# A helical minibinder against a Uma2 family endonuclease

The starting design was an 89-residue minibinder that rested its second and third helices against the target, a Uma2 family endonuclease (restriction endonuclease fold) from Verrucomicrobiota.

Target sequence: MSEAYEEVIQGEMVSRRPPPLAHETLVNRLHALVATALGPNAALQLLPPRASLQLADDCVLRPDLTVVRTAPELAGSARLYLVAEVLLPGDHHLDTFVKKQLWSDLRLPRLWMVDPRYLNVEVYGLGEYGFTLEDILAHHHPLTDPELPGLGCSMDELFARL

Starting binder: MELYIKLYQYHKSKLEGEKDKMGVKRLKVFFDAVVDEYKETGDEKKLDKRMIQMFKDLREIYVEENKGKNEKKVKLVLEMFNKAIKEVE

Predicted complex (target, then binder):
């Protein structure tokens, strides 16, 4: 079992349950896939799992996977490129909706919502008025991203043997 | 499979009546993926497991959204969900 952790949302501390082993296995698998796809790309950096992100005085988030841009002129949430959140077994649709809205308000360019109950990944891109659901990946559909050209794992491979 | 198609059509109709376009898309992607998995493997136990999980989750959402409302209708709808789940389990 991993450890519980805390996030700060609109100034309020939110305790997160210790993620179960299957959740952590999937997070580590996603990290390995993204790290391999990045290779020596100096324009992007993969942070450690649940790296603490101080995004505002009253907002500290710890997403399962974070990719940031390395350009030195960027600061704070403007550095964010990609976040992936792996849903926990007890997460309700309201919790998922709140997290999506937070990332949308921060103008995150790309969000992956990874759901091991349904063996799918929802891919969101940022439009003028917030997130647009660009794809729902299942079964043979590959996980891809324009900035990660080496990525191509299918959902069957991603969710195998959990 | 006939039961799963009826449950899919029922739930799709409910989401369309609520004008939940994203919910319809999510349901379709899930259903199509599970059907394709079954066509490729012939694994009836995996099919049942995948479908049952979705309908159990939908039952829980229905209960929460209707807590304290129209108790007679809620009971009838829950009986429908429970019967469908029982037939597969």
């Amino acid at each position: 079992m991993s450890e519980a952790y805390e996030e700060v949302i609109q100034g309020e501390m939110v305790s997160r349950r210790p993620p179960p082993l299957a959740h952590e296995t999937l997070v580590n698998r996603l990290h390995a896939l993204v790290a391999t796809a990045l290779g020596p790309n100096a324009a992007l950096q993969l942070l450690p799992p649940r790296a603490s992100l101080q995004l505002a005085d009253d907002c500290v988030l710890r997403p399962d996977l974070t990719v940031v841009r390395t350009a030195p002129e960027l600061a704070g949430s403007a550095r964010l490129y990609l976040v992936a959140e792996v849903l926990l077994p007890g997460d309700h649709h309201l919790d998922t909706f709140v997290k999506k809205q937070l990332w949308s308000d921060l103008r995150l360019p790309r969000l992956w919502m990874v759901d091991p109950r349904y063996l799918n990944v929802e891919v969101y891109g940022l439009g003028e008025y917030g997130f647009t659901l660009e794809d729902i990946l299942a079964h043979h559909h590959p996980l891809t991203d324009p900035e990660l050209p080496g990525l191509g794992c299918s959902m069957d491979e991603l969710f195998a043997r959990l | 499979m006939e039961l799963y198609i009826k449950l899919y059509q029922y739930h799709k109709s409910k989401l369309e009546g609520e004008k939940d376009k994203m919910g319809v898309k999510r349901l379709k992607v899930f259903f199509d993926a599970v059907v394709d998995e079954y066509k490729e493997t012939g694994d009836e136990k995996k099919l049942d497991k995948r479908m049952i999980q979705m309908f159990k989750d939908l039952r829980e959402i229905y209960v929460e959204e209707n807590k304290g409302k129209n108790e007679k209708k809620v009971k009838l709808v829950l009986e429908m969900f429970n019967k469908a789940i029982k037939e597969v389990e």

Helix 2 lay along target strand residues E122, L133 and I136 and reached as far as H139 and H140. Helix 3 met the target loop carrying R117 and Y118, and both helices touched that tyrosine. The structures here were all predicted, and every effect on binding came from a model's assessment of the interface, not from measurement.

## Helix 3 at the target's R117 and Y118

The first step was D57W. The binder's aspartate had formed a salt bridge with target R117 and a hydrogen bond with Y118. Computed binding went down sharply, and the model could no longer place the binder with confidence. Tryptophan is bulky and uncharged, so it probably could not stand in for a small carboxylate serving two partners.

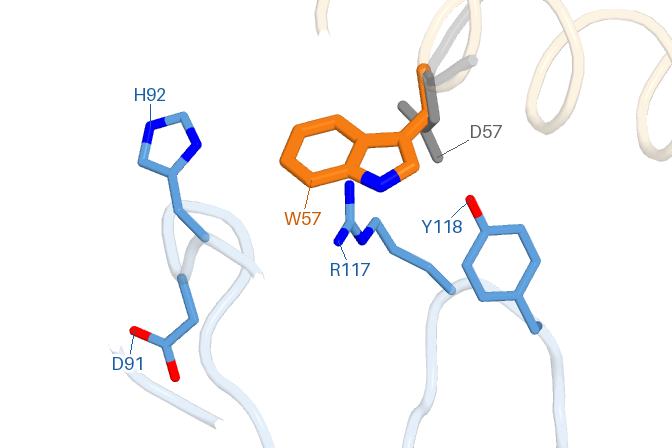
D57W on the earlier pose near target R117 and Y118, with the old side chain in gray, the new one in orange and target residues in blue. Dashes in these pictures mark polar contacts in a single prediction; the discussion ignores those that don't recur across predictions.

D57E replaced the same link to R117 and Y118 with an acid one carbon longer. This was predicted to be very damaging, and no reliable pose emerged. Charge alone was evidently not enough, which suggests that the carboxylate's reach mattered too.

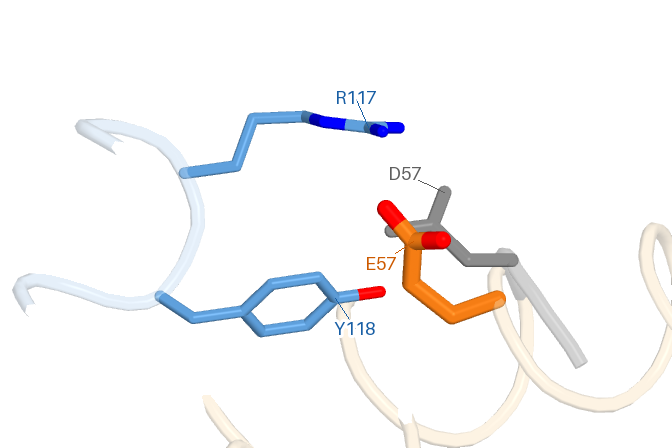
D57E overlaid on the earlier pose beside target R117 and Y118.

## Helix 2 along the target's strands

M22Y changed a binder methionine that lay against target L133. Predicted affinity was much lower. The tyrosine still touched L133 and added a hydrogen bond to its backbone, so the contacts do not explain the drop. A rigid ring may fit this spot less well than a flexible chain.

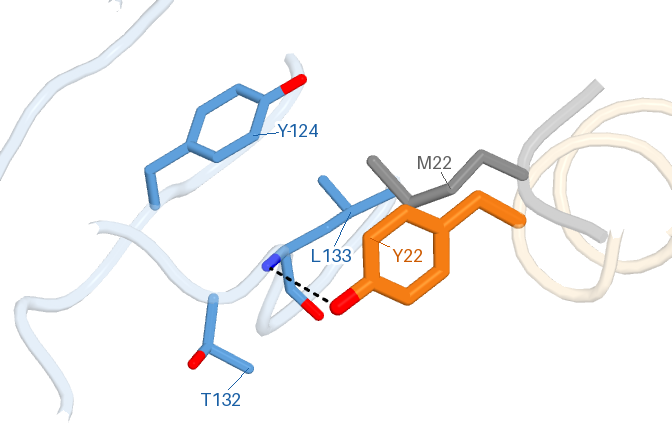
M22Y near target Y124, T132 and L133.

A33Q lengthened a binder residue that had only grazed target A138 and H139. The replacement was predicted to boost binding greatly, and this design became the current lead. The binder shifted, with Q33 settling against target Y118 and L119. Binder K25 gained a salt bridge to D135, and V29 picked up N120 and A138. Binder R26 lost its packing on E122 and its hydrogen bond to Y124, but kept its salt bridge with E122 and no longer sat near the like-charged K100. The gain probably reflected both a better-filled gap and the new seating.

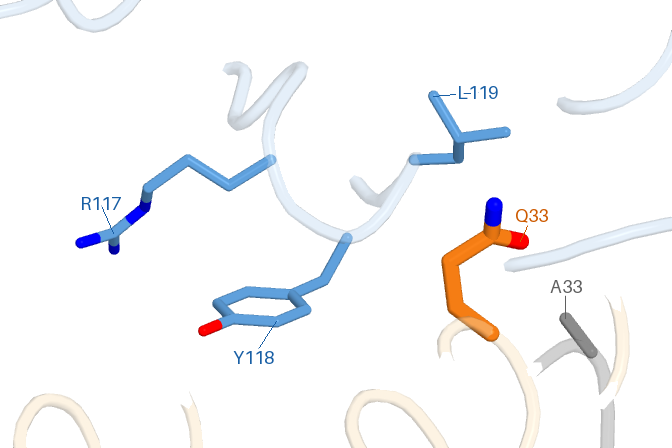
A33Q by target R117, Y118 and L119, with the old binder laid onto the new pose.

## Helix 3 near the target's F97

In the current lead, binder E60 hydrogen-bonded to target H93 and leaned on F97. E60Q removed its charge and was predicted to be tolerated, with no real change. The glutamine made no lasting target contact, so those interactions seem to have contributed little. E60 was retained.

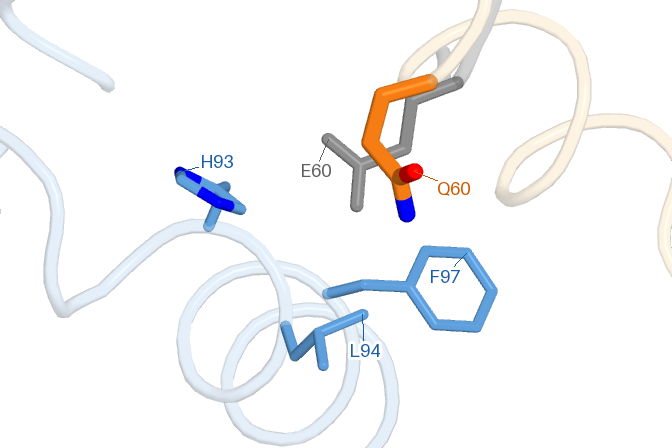
E60Q near target H93, L94 and F97.

E64R reversed the charge of another binder residue resting on F97. Computed binding fell a long way. The arginine still touched F97, leaving no lost contact to blame, though a positive charge may be unwelcome near the target's K100.

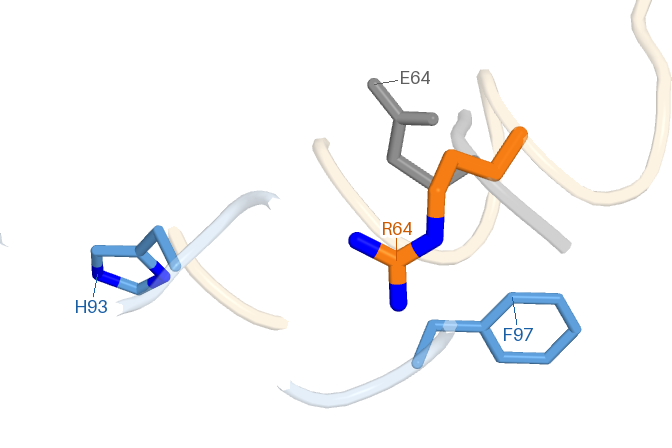
E64R near target H93 and F97, with the old binder laid onto the new pose.

E64Y offered F97 an aromatic neighbor in place of that glutamate. Predicted affinity was about the same, and the lead stood. The tyrosine packed on F97 and hydrogen-bonded to its backbone and to target Q101. The position apparently did not need an acid, and extra hydrogen bonds may gain little when they merely replace bonds to water.

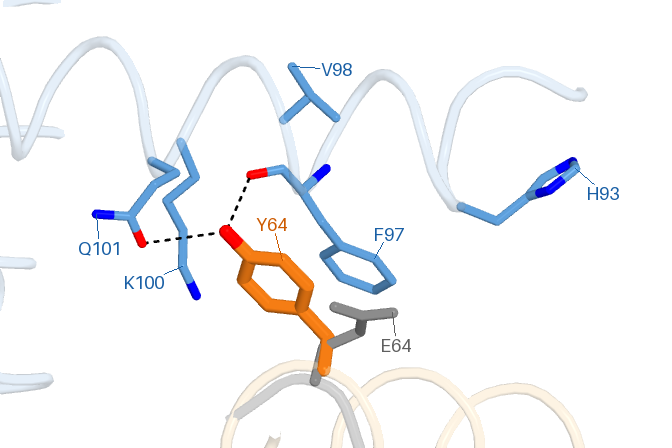
Binder replacement E64Y among target F97, K100 and Q101.

## The rim near target Y118 and H139

Q53N shortened a binder side chain that just brushed target Y118. Computed binding hardly moved, so Q53 stayed. The asparagine was equally marginal, and binder R50 stopped packing on Y118, which suggests neither contact bore much weight.

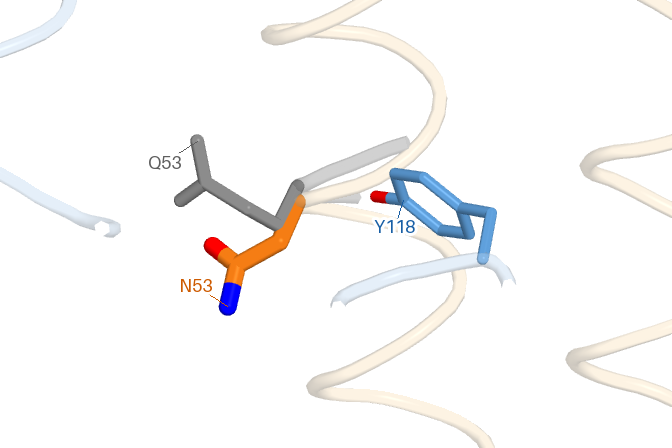
Q53N beside target Y118.

D36Q neutralized a binder aspartate at the fringe of target H139. The replacement was predicted to be tolerated but no better, and it was not kept. Q36 found no steady partner, as might be expected at the edge of an interface.

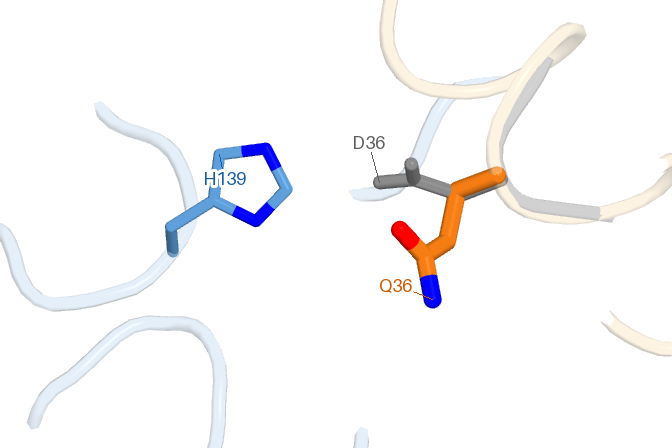
D36Q beside target H139.

## Charged and aromatic contacts on both helices

R26W replaced the binder arginine that paired with target E122 and lay across I136. It was predicted to diminish binding severely, and the binder's placement became uncertain. Tryptophan could in principle cover an isoleucine, but it has no positive charge to offer the glutamate.

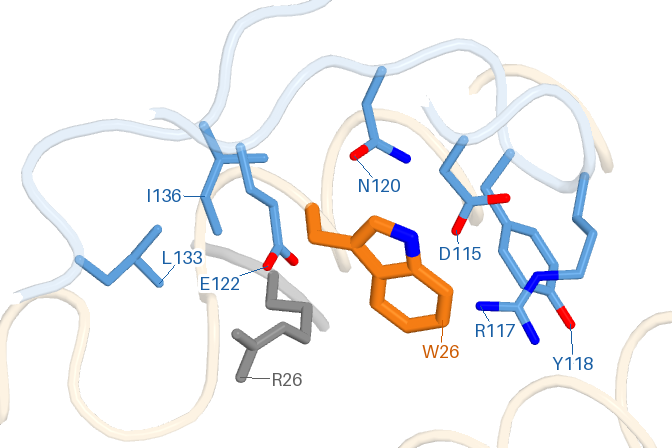
R26W on the earlier pose, with target residues including E122, L133 and I136.

F30E put an acid where a binder phenylalanine had packed against target Y118. Predicted affinity was far lower, with no trustworthy pose. The likely costs were the loss of a nonpolar partner for the tyrosine and the burial of a charge in its place.

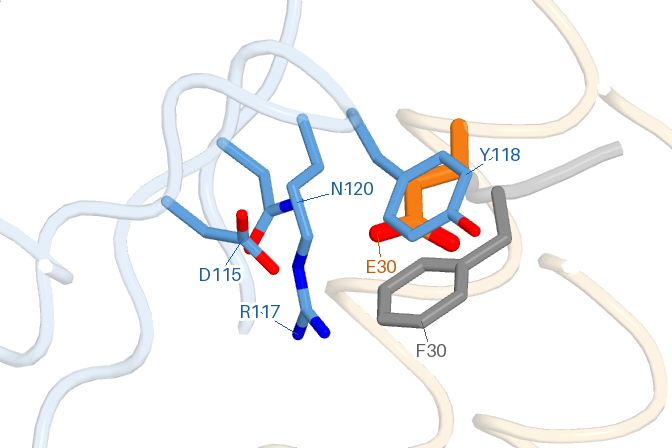
F30E on the earlier pose near target D115, R117, Y118 and N120.

Binder E65 formed a salt bridge with target K100 in the current lead, and the next step was E65W. Computed binding dropped steeply, and the model did not settle on a binding mode. Either the missing charge pair or the added bulk could have been responsible.

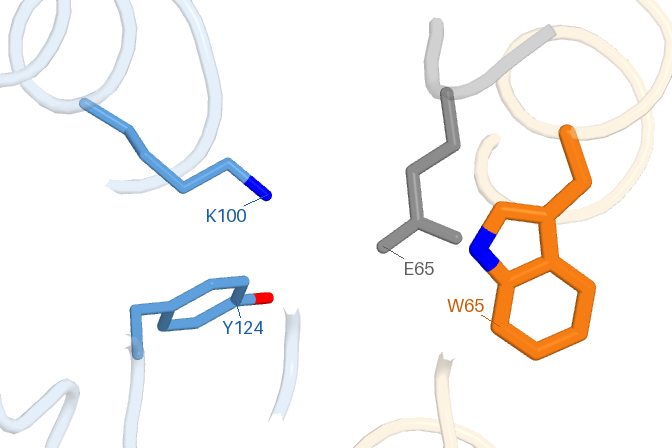
E65W on the earlier pose near target K100 and Y124.

D57N revisited the binder aspartate, which still bridged to R117 and now both hydrogen-bonded to and packed on Y118. This too was predicted to be highly damaging and gave no dependable pose. Asparagine has nearly the same shape but no charge. Together with the glutamate result, this implied that the site needed both the charge and the short reach of aspartate.

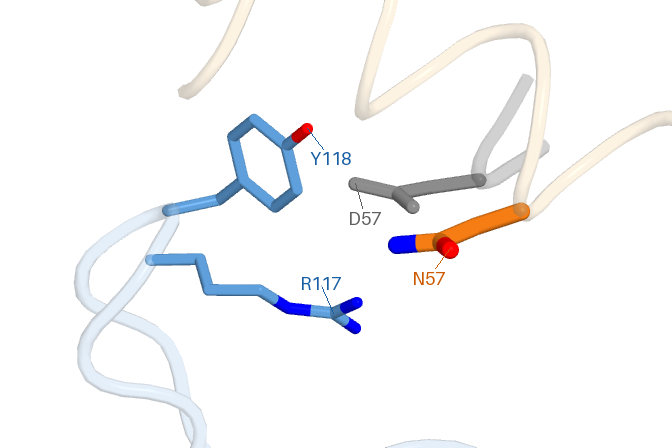
D57N on the earlier pose beside target R117 and Y118.

## Helix 2 over the target's L119 and E122

Q33T exchanged the binder glutamine lying on target Y118 and L119 for a short, branched, polar residue. Predicted affinity was much lower. The threonine touched both residues and added a hydrogen bond to the Y118 backbone, while binder R50 lost its packing on Y118 and E60 let go of H93 and F97. Those losses had seemed harmless in earlier steps. Perhaps threonine held its hydroxyl too close to a largely nonpolar patch, whereas glutamine could pack with its carbons and carry its amide farther out.

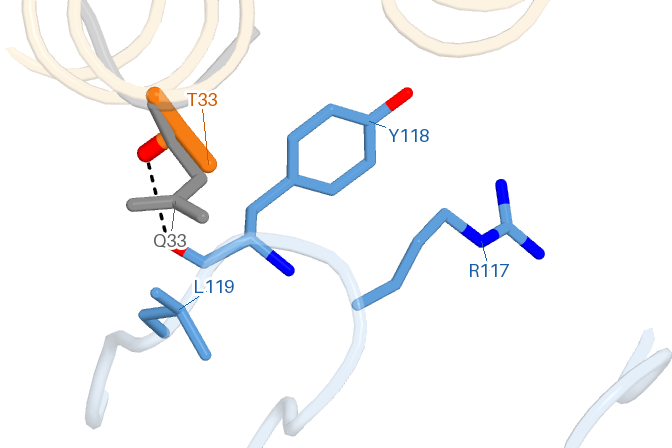
Q33T against target R117, Y118 and L119.

R26N swapped the binder's link to E122 and I136 for a small, neutral side chain. Computed binding went down heavily, and the pose was again unresolved. With a large and a small neutral residue faring alike, arginine's charge and long reach looked like the important features.

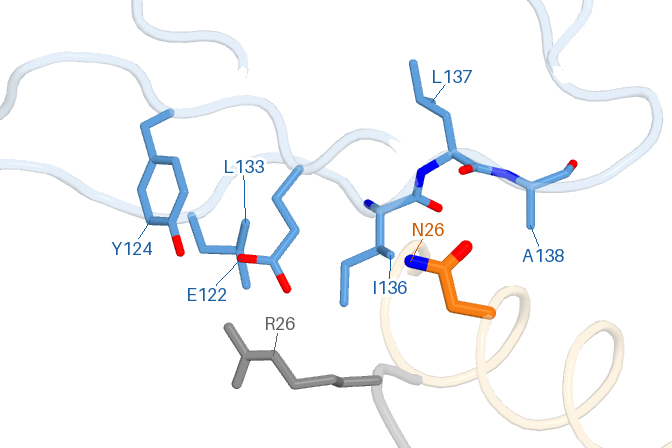
R26N on the earlier pose near target E122, Y124 and I136.

Q33V placed a short, branched hydrocarbon where the binder's glutamine met Y118 and L119. It was predicted to be advantageous, and this design became the current lead. The valine packed on both target residues, although R50 again lost its packing on Y118 and E60 its hydrogen bond to H93. Valine is nearly threonine's shape, with a methyl in place of the hydroxyl, so the contrast suggests that this patch preferred a nonpolar surface.

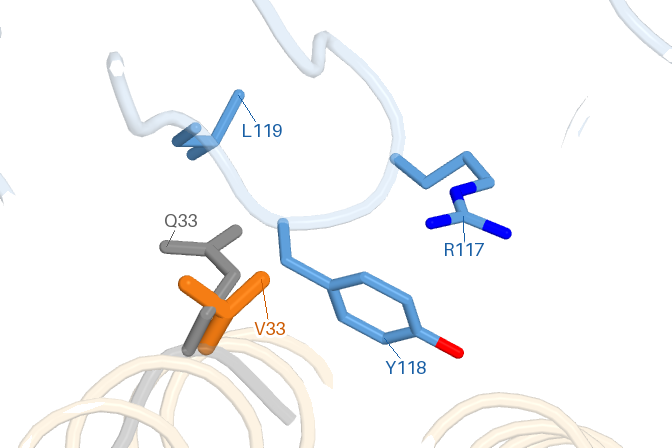
Q33V against target R117, Y118 and L119.

## Helix 4

L78K changed a binder leucine that had no regular contact with the target. Computed binding was essentially unchanged, and the leucine stayed. The lysine made no steady contact either, presumably because the position lay too far from the interface.

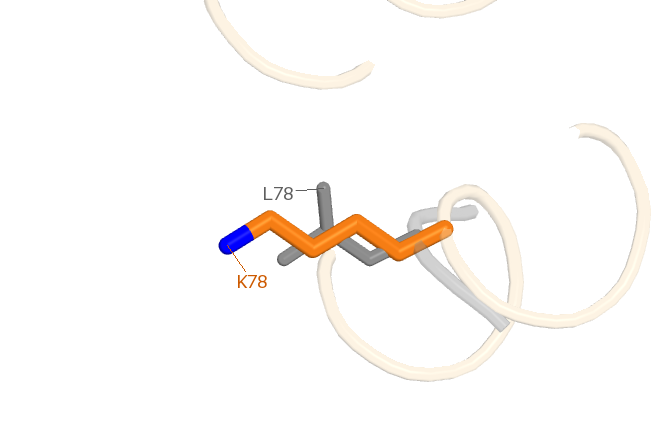
L78K, with no target residue close enough to be drawn.

## What the target wants

The best design overall came from the Q33V step. It differed from the start only by A33V, yet its predicted affinity was much higher and its modelled interface was confident.

Final binder: MELYIKLYQYHKSKLEGEKDKMGVKRLKVFFDVVVDEYKETGDEKKLDKRMIQMFKDLREIYVEENKGKNEKKVKLVLEMFNKAIKEVE

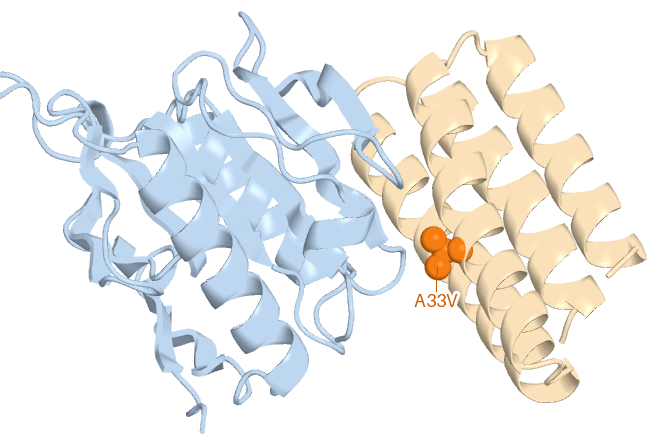
The final complex, with the target in pale blue, the binder in pale orange and the changed side chain as orange spheres.

The predictions favor a binder that surrounds target Y118 with nonpolar side chains, here F30, V33, V34 and M54. At binder position 33, which also covers L119, valine did best and glutamine next, both well ahead of alanine, while threonine fell far short of glutamine. Along the target's strands, flexible M22 is preferred to tyrosine against L133.

They also favor two charge pairs, binder D57 with target R117 and binder R26 with target E122. The first appears to need a short acid and the second a long, positive side chain. E65 is worth keeping as well, although its bridge to K100 was not among the final contacts. Binder positions 36, 53, 60 and 78 each accepted the replacement tried, and position 64 accepted tyrosine, all without predicted gain.

The changes to avoid are neutralizing or lengthening D57, removing the charge at 26, and placing an acid at 30, arginine at 64 or tryptophan at 65. New hydrogen bonds at 22, 33 and 64 never raised computed binding, so the predictions favor close nonpolar packing and well-placed charges over simply adding polar contacts.